# Mutating a helical minibinder against MgrA

The target is MgrA from Natranaerovirga hydrolytica, a transcriptional regulator of the MarR family. The binding site is mostly helical and mixes nonpolar side chains with charged ones. The binder has 68 residues and three helices. All structures and binding effects described here are computed predictions, not experimental findings.

Target sequence, possibly one domain of the protein: MRLVYLALEKGKNKHFEKYNVTSSQGDVLFFLYCNKENQSINQKYIEEHLHLANPTVTGILKRLEEKGFIKRIKSKKDARNKIIKLTQLSYDFFEEVLKLKTDVEKMMLSGMDEEEKKQFLILLNKVFENIVQC

Starting binder sequence: SFLERKKRNQRKARAVAEALLDLADEIKEEAKRKGEDSKETKRLVKLLYAMAVMIQLRAQYGLFFLSQ

Here is the predicted structure of the unmutated complex.
């Protein structure tokens, strides 16, 4: 079982190497993915919610755009307001993350029926929230 | 500082996950030494490992393993 823990860390590093994504670029990209339902995200939104300075976010967005992870789309009403959209490359990246999560879940929860899995995951979410409090 | 809170939460989660792994290892080794490796003990060890892995996975990716 400790080998599964180590394999998770190795899989993460291999995944980041495959896509040539740095930790800070990954953090911004993950933020965008978690907020993909908000179709009005611009650079200011990222600066405010991640508490990052303008030059830092500018550099990260430039690199993500160069690598094909995002597009910046000018608003028709205000060309100075660029909306940030995820590309298919970003969705491919996160589909692989979700597959890893699903594969780990199947391995760790094997032998549980559906009700046991549901209760375990509900309780685990509560434990995690307690861990991150204060 | 959203990113600072995220890193602090990841550090806290890693510490807890590692403690759970260590506890599971201790229970497993104790059961072997005493010849008391019951079905209940094996289930407890598996659950502790599962908790550790799932806590660390959430901290790394910010996603929980809830079925939809």
């Amino acid at each position: 079982m400790r080998l599964v823990y180590l394999a998770l860390e190795k899989g993460k590093n291999k995944h980041f190497e495959k896509y040539n994504v740095t930790s800070s670029q990954g953090d911004v990209l993950f933020f965008l993915y978690c907020n993909k339902e908000n179709q009005s995200i611009n650079q200011k939104y990222i600066e405010e919610h991640l508490h990052l300075a303008n030059p830092t976010v500018t550099g990260i967005l430039k690199r993500l755009e160069e690598k094909g992870f995002i597009k910046r789309i000018k608003s028709k009403k205000d060309a100075r307001n660029k909306i940030i959209k995820l590309t298919q490359l970003s969705y491919d990246f996160f589909e692989e993350v979700l597959k890893l999560k699903t594969d780990v879940e199947k391995m760790m929860l094997s032998g549980m029926d559906e009700e046991e899995k549901k209760q375990f995951l509900i309780l685990l979410n509560k434990v995690f929230e307690n861990i991150v409090q204060c | 500082s959203f990113l600072e809170r995220k890193k602090r939460n990841q550090r806290k989660a890693r510490a807890v996950a590692e403690a759970l792994l260590d506890l599971a290892d201790e229970i497993k080794e104790e059961a072997k030494r005493k010849g008391e490796d019951s079905k209940e003990t094996k289930r407890l060890v598996k659950l502790l490992y599962a908790m550790a892995v799932m806590i660390q996975l959430r901290a790394q990716y910010g996603l929980f393993f809830l079925s939809q």

Every mutation is in the binder, and each variant is compared with the parent sequence, the best design up to that point.

## Phe2Trp + Met54Leu

Phe2, in the first helix, rests against target Leu50, and Met54, in the second, against target Leu124. The variant is predicted to bind more strongly than the parent sequence, and both mutations are kept.

Trp2 adds target Phe30 and Phe31, while Leu54 adds target Glu105 and Leu109. The larger ring probably covers more aromatic surface, and the branched leucine may fit more snugly than flexible methionine. Either could supply the gain.

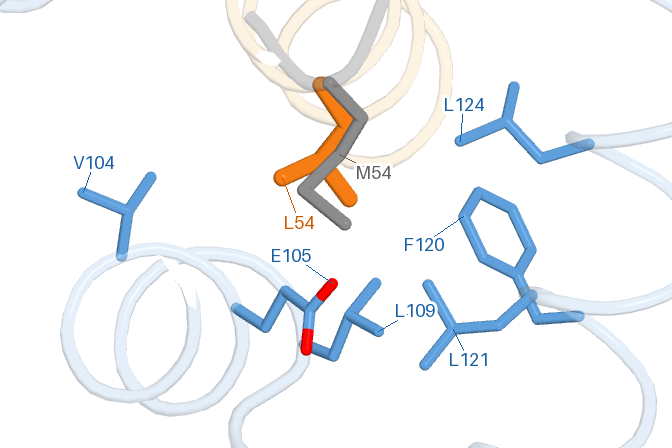
Met54Leu near target Glu105, Leu109 and Leu124, with the old side chain in gray, the new one in orange and target residues in blue. Only one of the repeated predictions is pictured each time, with dashes for its possible hydrogen bonds; the description keeps to bonds found in a majority of the models.

## Arg58Tyr + Tyr61Leu

In the second helix, Arg58 hydrogen-bonds to target Asn125 and touches Phe128, while Tyr61 meets target Lys12, Val97 and Leu100. Modelled association is strongly favored over that of the parent sequence, and the pair is carried forward.

Tyr58 lies among target Lys101, Glu105, Leu124 and Phe128 and hydrogen-bonds to Glu105. Leu61 trades target Lys12 for Lys101. Tyrosine plausibly suits this mixed surface because its ring buries nonpolar atoms while its hydroxyl serves a carboxylate, although Leu61 may share the credit.

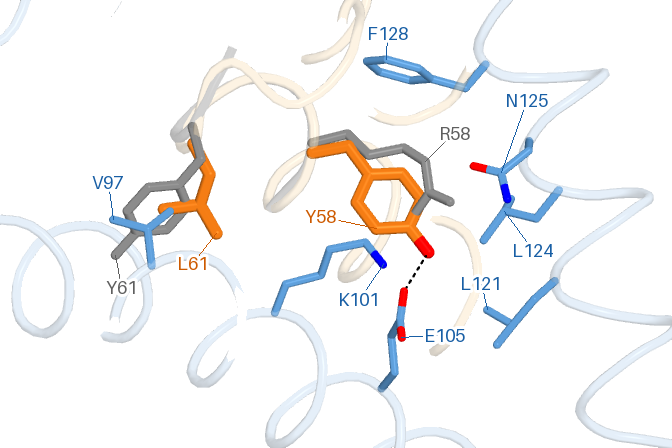
Arg58Tyr and Tyr61Leu with target Val97, Lys101, Glu105, Leu124 and Phe128.

## Asn9His + Ala50Trp

Asn9, in the first helix, touches target Val132 and hydrogen-bonds to the backbone of Gln133. Ala50, in the second, sits against target Met108. Relative to the parent sequence, these mutations make the predicted interaction much weaker, and they are discarded.

The binder can no longer be placed reliably, so its new contacts are unknown. Tryptophan may be too large for a space that holds a methyl group, and histidine may not reproduce the fit of asparagine.

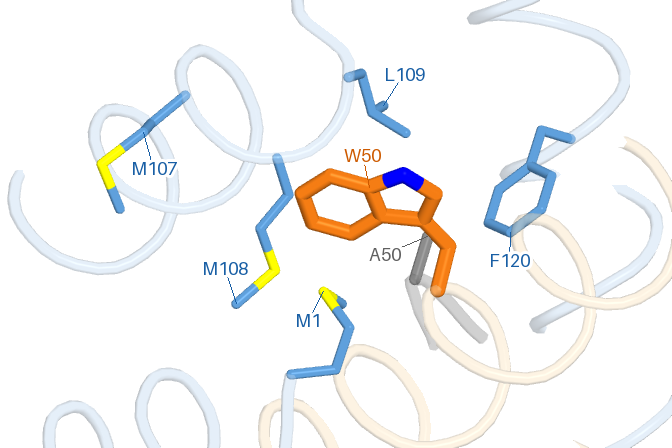
Ala50Trp with target Met108, Leu109 and Phe120.

## Leu54Tyr + Phe64Ile

Leu54 is surrounded by target Val104, Glu105, Met108, Leu109 and Leu124. Phe64, in the third helix, touches target Phe128 and Val132. The model indicates severely impaired binding, so the parent sequence stands.

No dependable binding arrangement emerges. A rigid phenol could crowd the enclosed space at position 54, while isoleucine gives up the broad aromatic face at 64.

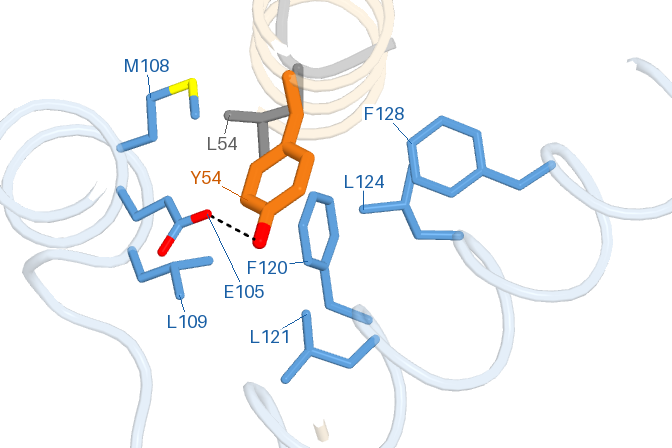
Leu54Tyr among target Glu105, Met108, Leu109 and Leu124.

## Tyr49Arg + Tyr58Arg

Tyr49, in the second helix, only grazes target Met108. Tyr58 contacts target Lys101, Leu124 and Phe128 and hydrogen-bonds to Glu105. The pair amounts to a large predicted loss for binding and is dropped.

The binder docks differently, with Arg49 just reaching target Glu9. Arg58 touches target Phe128, hydrogen-bonds to Asn125 and forms a salt bridge with Glu129. Arginine at 58 has now been on the weaker side of both its comparisons with tyrosine, which suggests that the ring fits better, though neither comparison isolates it.

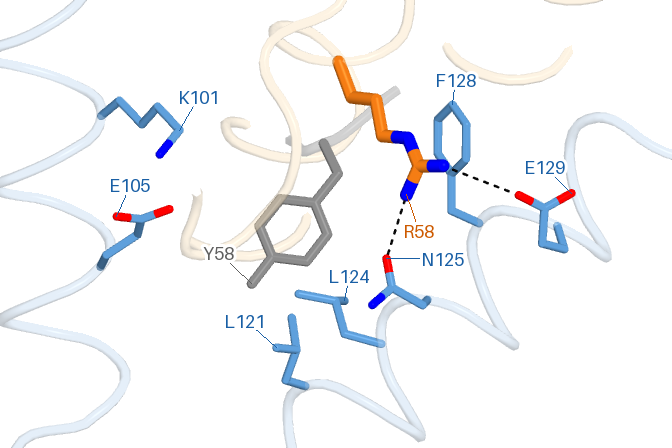
Tyr58Arg with target Glu105, Asn125, Phe128 and Glu129.

## Met51Ala + Leu63Asp

Met51, in the second helix, lies against target Phe120 and Leu124, and Leu63, in the third, against target Lys101. The variant's interface is predicted to bind better, and it becomes the parent sequence.

Ala51 hardly reaches the former partners of methionine, and Asp63 sits by target Cys34. Binder Leu47 gains target Met112, and binder Phe64 now meets target Phe30. The mutated residues' own contacts do not explain the gain, which may come from neighboring residues settling into better positions.

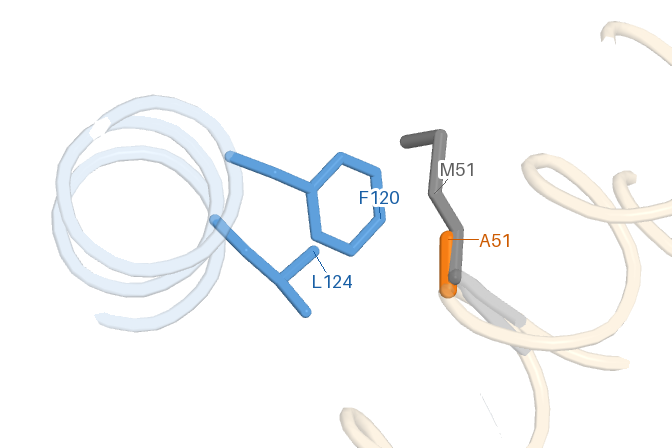
Met51Ala beside target Phe120 and Leu124.

## Asn9Phe + Phe64Met

Asn9 touches target Val132, and Phe64 now occupies a pocket of target Phe30, Tyr33, Phe94, Val97 and Leu98. This variant is expected to bind far less strongly than the parent sequence and is set aside.

Phe9 spreads over target Phe128, Ile131 and Val132. Met64 keeps the pocket's aromatic residues and adds Cys34, but loses Val97 and Leu98. Binder Trp2 also leaves target Phe30. A flexible chain probably fills the pocket less well than a ring, and added bulk at 9 may displace the first helix.

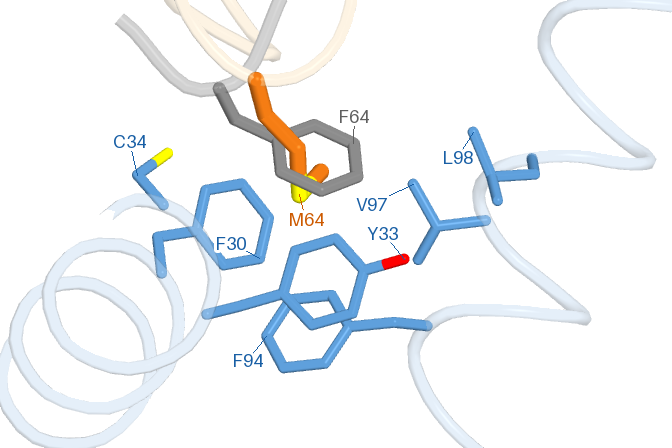
Phe64Met with target Phe30, Tyr33, Phe94, Val97 and Leu98.

## Leu54Phe + Phe64Leu

Leu54 contacts target Val104, Glu105 and Leu124, and Phe64 fills its aromatic pocket. With the two residues exchanged, computed association is heavily disfavored, and the parent sequence is retained.

The model finds no trustworthy placement. Composition is unchanged, so the likely issue is shape: a ring may be too bulky at 54, leucine too small at 64, or both.

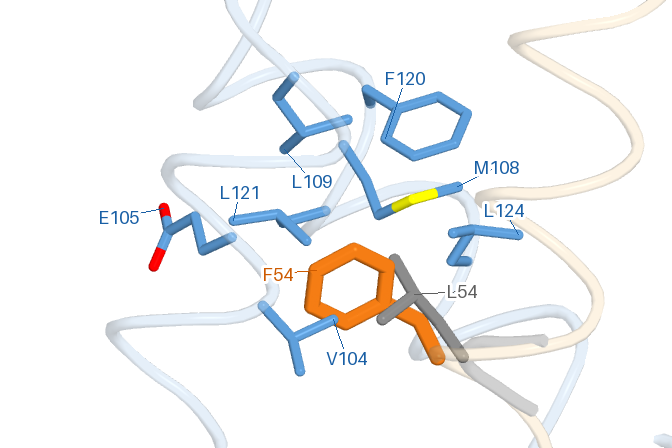
Leu54Phe among target Val104, Glu105, Met108 and Leu124.

## Asn9Tyr + Ala59Val

Asn9 lies beside target Val132, and Ala59, in the second helix, beside target Phe128. These mutations make the modelled interaction much weaker, and neither is kept.

The docking is too uncertain to assign contacts. Both mutations add volume against the same target helix and may hold the binder away from it. Valine is also less comfortable in a helix than alanine.

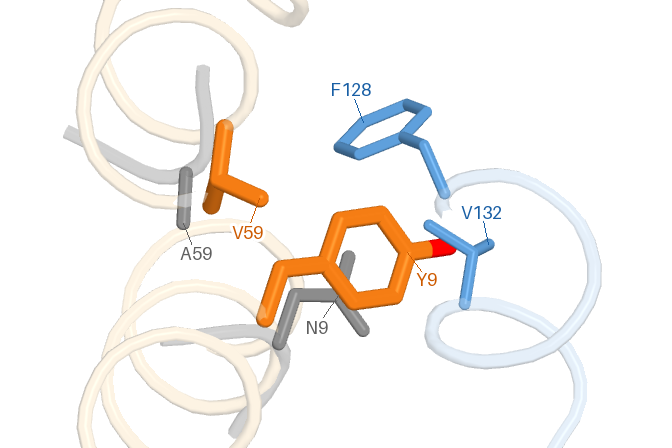
Asn9Tyr and Ala59Val with target Phe128 and Val132.

## Lys6Arg + Gln60Ser

Lys6, in the first helix, forms a salt bridge with target Asp27. Gln60, in the second, hydrogen-bonds to target Glu9. The prediction is improved binding, and both mutations join the parent sequence.

Arg6 preserves the salt bridge and also leans on target Phe30. Ser60 gives up the hydrogen bond and merely brushes that same ring, while binder Lys12 gains a hydrogen bond to the backbone of target Ile131. Arginine's flat, charged end suits an acid beside an aromatic residue, although the smaller serine could also help.

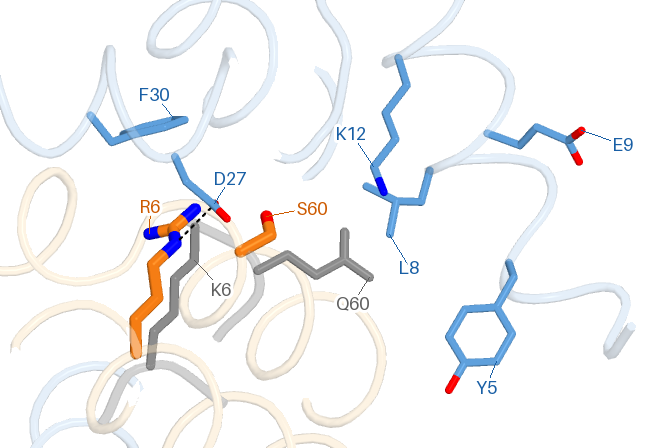
Gln60Ser and Lys6Arg with target Glu9, Asp27 and Phe30.

## Leu3Ala + Phe64Asn

Leu3, in the first helix, touches target Asp27, Leu50 and Leu52, while Phe64 sits in the pocket around target Phe94. In the model this pair is a large loss for binding, and it is not adopted.

Ala3 retains target Leu50 and makes a backbone hydrogen bond with His49. Asn64 reaches only target Cys34, and binder Phe65 moves onto target Tyr33, Phe94 and Val97. That substitution by a neighbor suggests the pocket prefers a ring to a small amide, though lost nonpolar contact at 3 may also count.

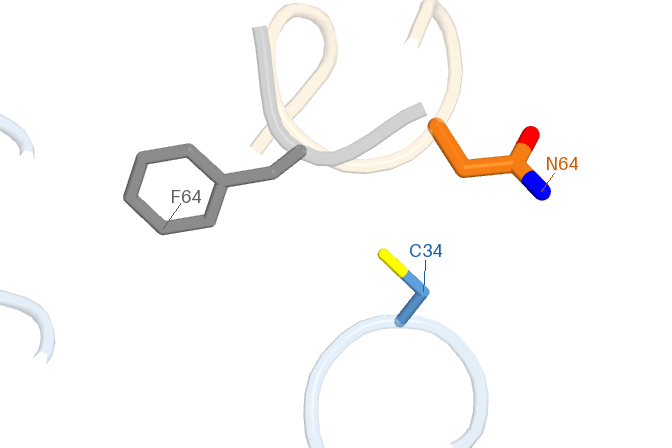
Phe64Asn near target Cys34, with the old binder laid onto the new pose.

## Leu21Tyr + Ile55Gly

Leu21, in the first helix, meets target Arg2 and Tyr5. Ile55, in the second, meets target Leu124 and Ile131. The predicted interface binds far worse, leaving the parent sequence unchanged.

Tyr21 keeps its contacts and adds target Met1, but Gly55 scarcely reaches target Phe128. Binder Tyr58 and Ala59 both lose that ring. Glycine is the likelier cause, since it removes a nonpolar side chain and tends to destabilize helices.

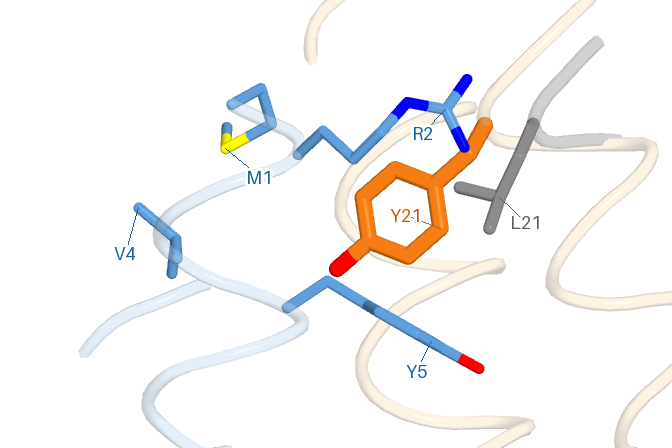
Leu21Tyr with target Met1, Arg2 and Tyr5.

## Leu3Asn + Lys12Ile

Leu3 rests on target Asp27, Leu50 and Leu52. Binder Lys12, also in the first helix, hydrogen-bonds to the backbone of target Ile131 and Cys134. The variant is predicted to bind less strongly than the parent sequence and is discarded.

Asn3 makes only glancing contact with target Leu52, and binder Trp2 loses target Phe30 and its backbone bond to His49. Ile12 touches target Ile131, but its side chain cannot donate hydrogen bonds. Each mutation appears to remove chemistry that matches its surroundings.

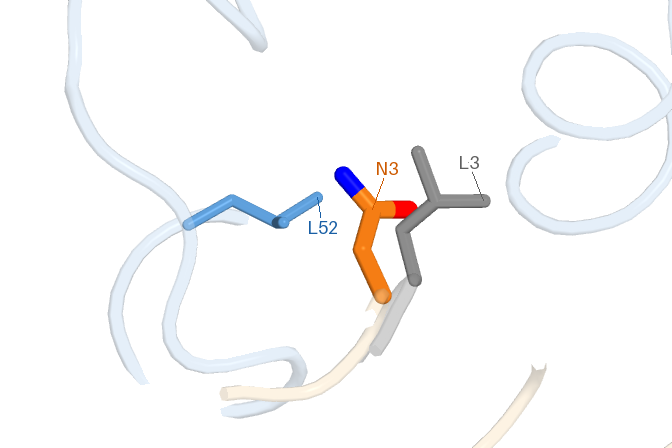
Leu3Asn near target Leu52, with the old binder laid onto the new pose.

## Asn9Val + Ala51Ile

Asn9 touches target Val132, while Ala51 sits at the edge of contact with target Phe120 and Leu124. Modelled association is strongly disfavored relative to the parent sequence, which stays.

Val9 adds target Phe128, and Ile51 presses on target Phe120. However, binder Leu47 loses target Met112, and binder Ala50 loses Phe120. Bulk at 51 may lift the neighboring residues away, consistent with the earlier methionine-to-alanine result, though Val9 could also be responsible.

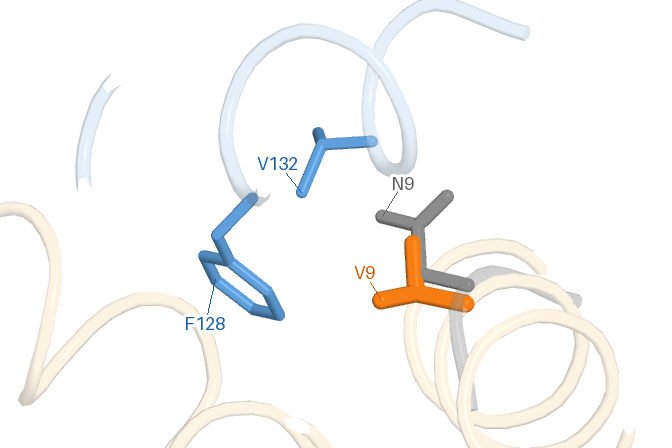
Asn9Val with target Phe128 and Val132.

## Asn9Tyr + Gln56Trp

Asn9 contacts target Val132, and Gln56, in the second helix, lies against target Tyr5 and hydrogen-bonds to it. The mutations make the computed interaction much weaker and are not carried forward.

Tyr9 still touches target Val132. Trp56 covers target Tyr5, Leu8 and Glu9 but loses the hydrogen bond. Binder Arg14 gains a salt bridge with target Glu9, yet comes close to the like charge of target Lys12. The large rings may shift the binder into a poorer fit.

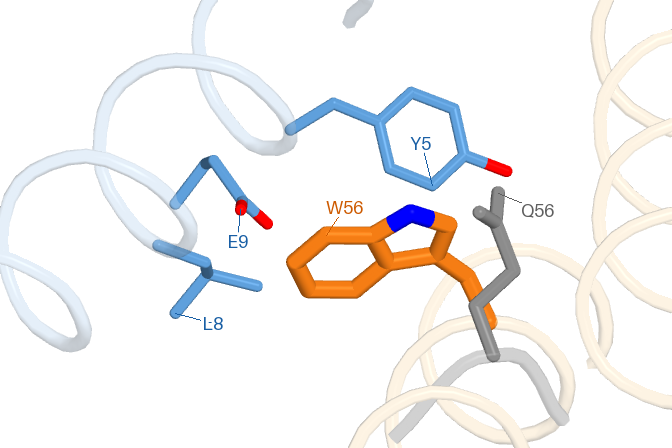
Gln56Trp with target Tyr5, Leu8 and Glu9.

## Leu57Ile + Phe65Tyr

Leu57, in the second helix, contacts target Lys101 and Val104. Phe65, in the third, contacts target Lys101, Asn125 and Phe128. The model indicates essentially unaltered binding, so the parent sequence is kept.

Ile57 has the same partners as leucine. Tyr65 adds a hydrogen bond to target Asn125, while binder Phe64 loses target Val97. These conservative changes probably preserve the fit, and the new bond may only repay the cost of removing water from the hydroxyl.

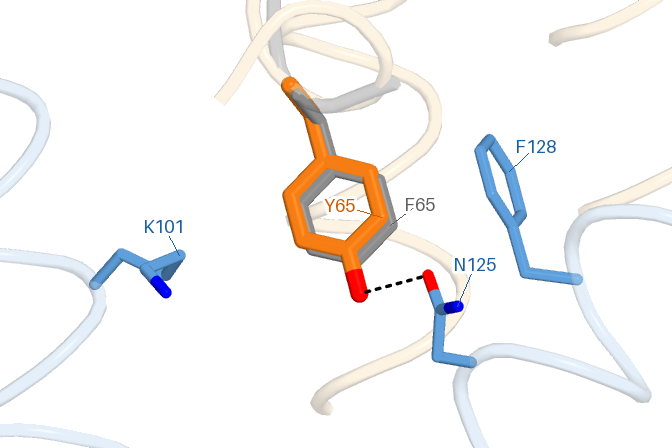
Phe65Tyr with target Lys101, Asn125 and Phe128.

## The resulting design

The best design carries Phe2Trp + Lys6Arg + Met51Ala + Met54Leu + Arg58Tyr + Gln60Ser + Tyr61Leu + Leu63Asp. It is predicted to bind far better than the starting binder, and its interface is modelled with confidence.

Final binder sequence: SWLERRKRNQRKARAVAEALLDLADEIKEEAKRKGEDSKETKRLVKLLYAAAVLIQLYASLGDFFLSQ

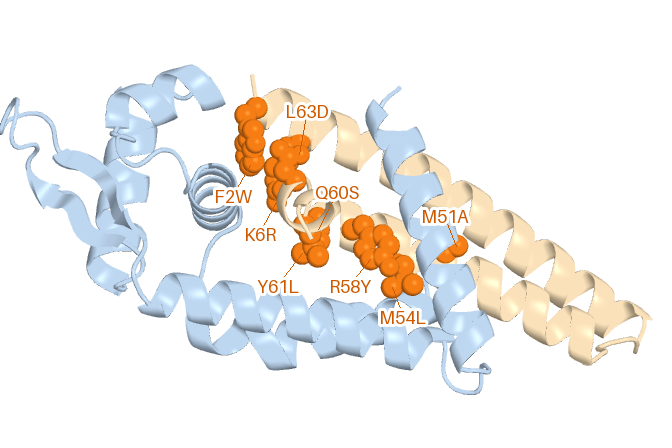
The whole final complex, with the target in pale blue, the binder in pale orange and side chains that differ from the start as orange spheres.

## What the predictions favor against MgrA

Because mutations come in pairs, these preferences are inferences. In the binder's second helix, the predictions favor leucine at 54 and isoleucine at 55 against target Leu124, tyrosine at 58 between target Glu105 and Phe128, and leucine at 61 by target Val97. Small alanines suit 50, 51 and 59. In the third helix, phenylalanine is favored at 64, in the pocket around target Phe94, while 65 accepts phenylalanine or tyrosine.

In the first helix, the predictions favor tryptophan at 2 and leucine at 3 around target Leu50, arginine at 6 for target Asp27, and lysine at 12 for the target's terminal backbone. Binder Glu18, Asp22 and Asp25 pair with target Arg2, and binder Arg43 with target Glu116, although these salt bridges are untested by mutation.

The changes to avoid are rings at 54 or 56, bulk at the small alanines, glycine at 55, small or polar residues at 3, and loss of the ring at 64. Every variant replacing Asn9 also has much weaker predicted binding. Overall, the predictions favor side chains matched to the available space over simply larger or more hydrophobic ones.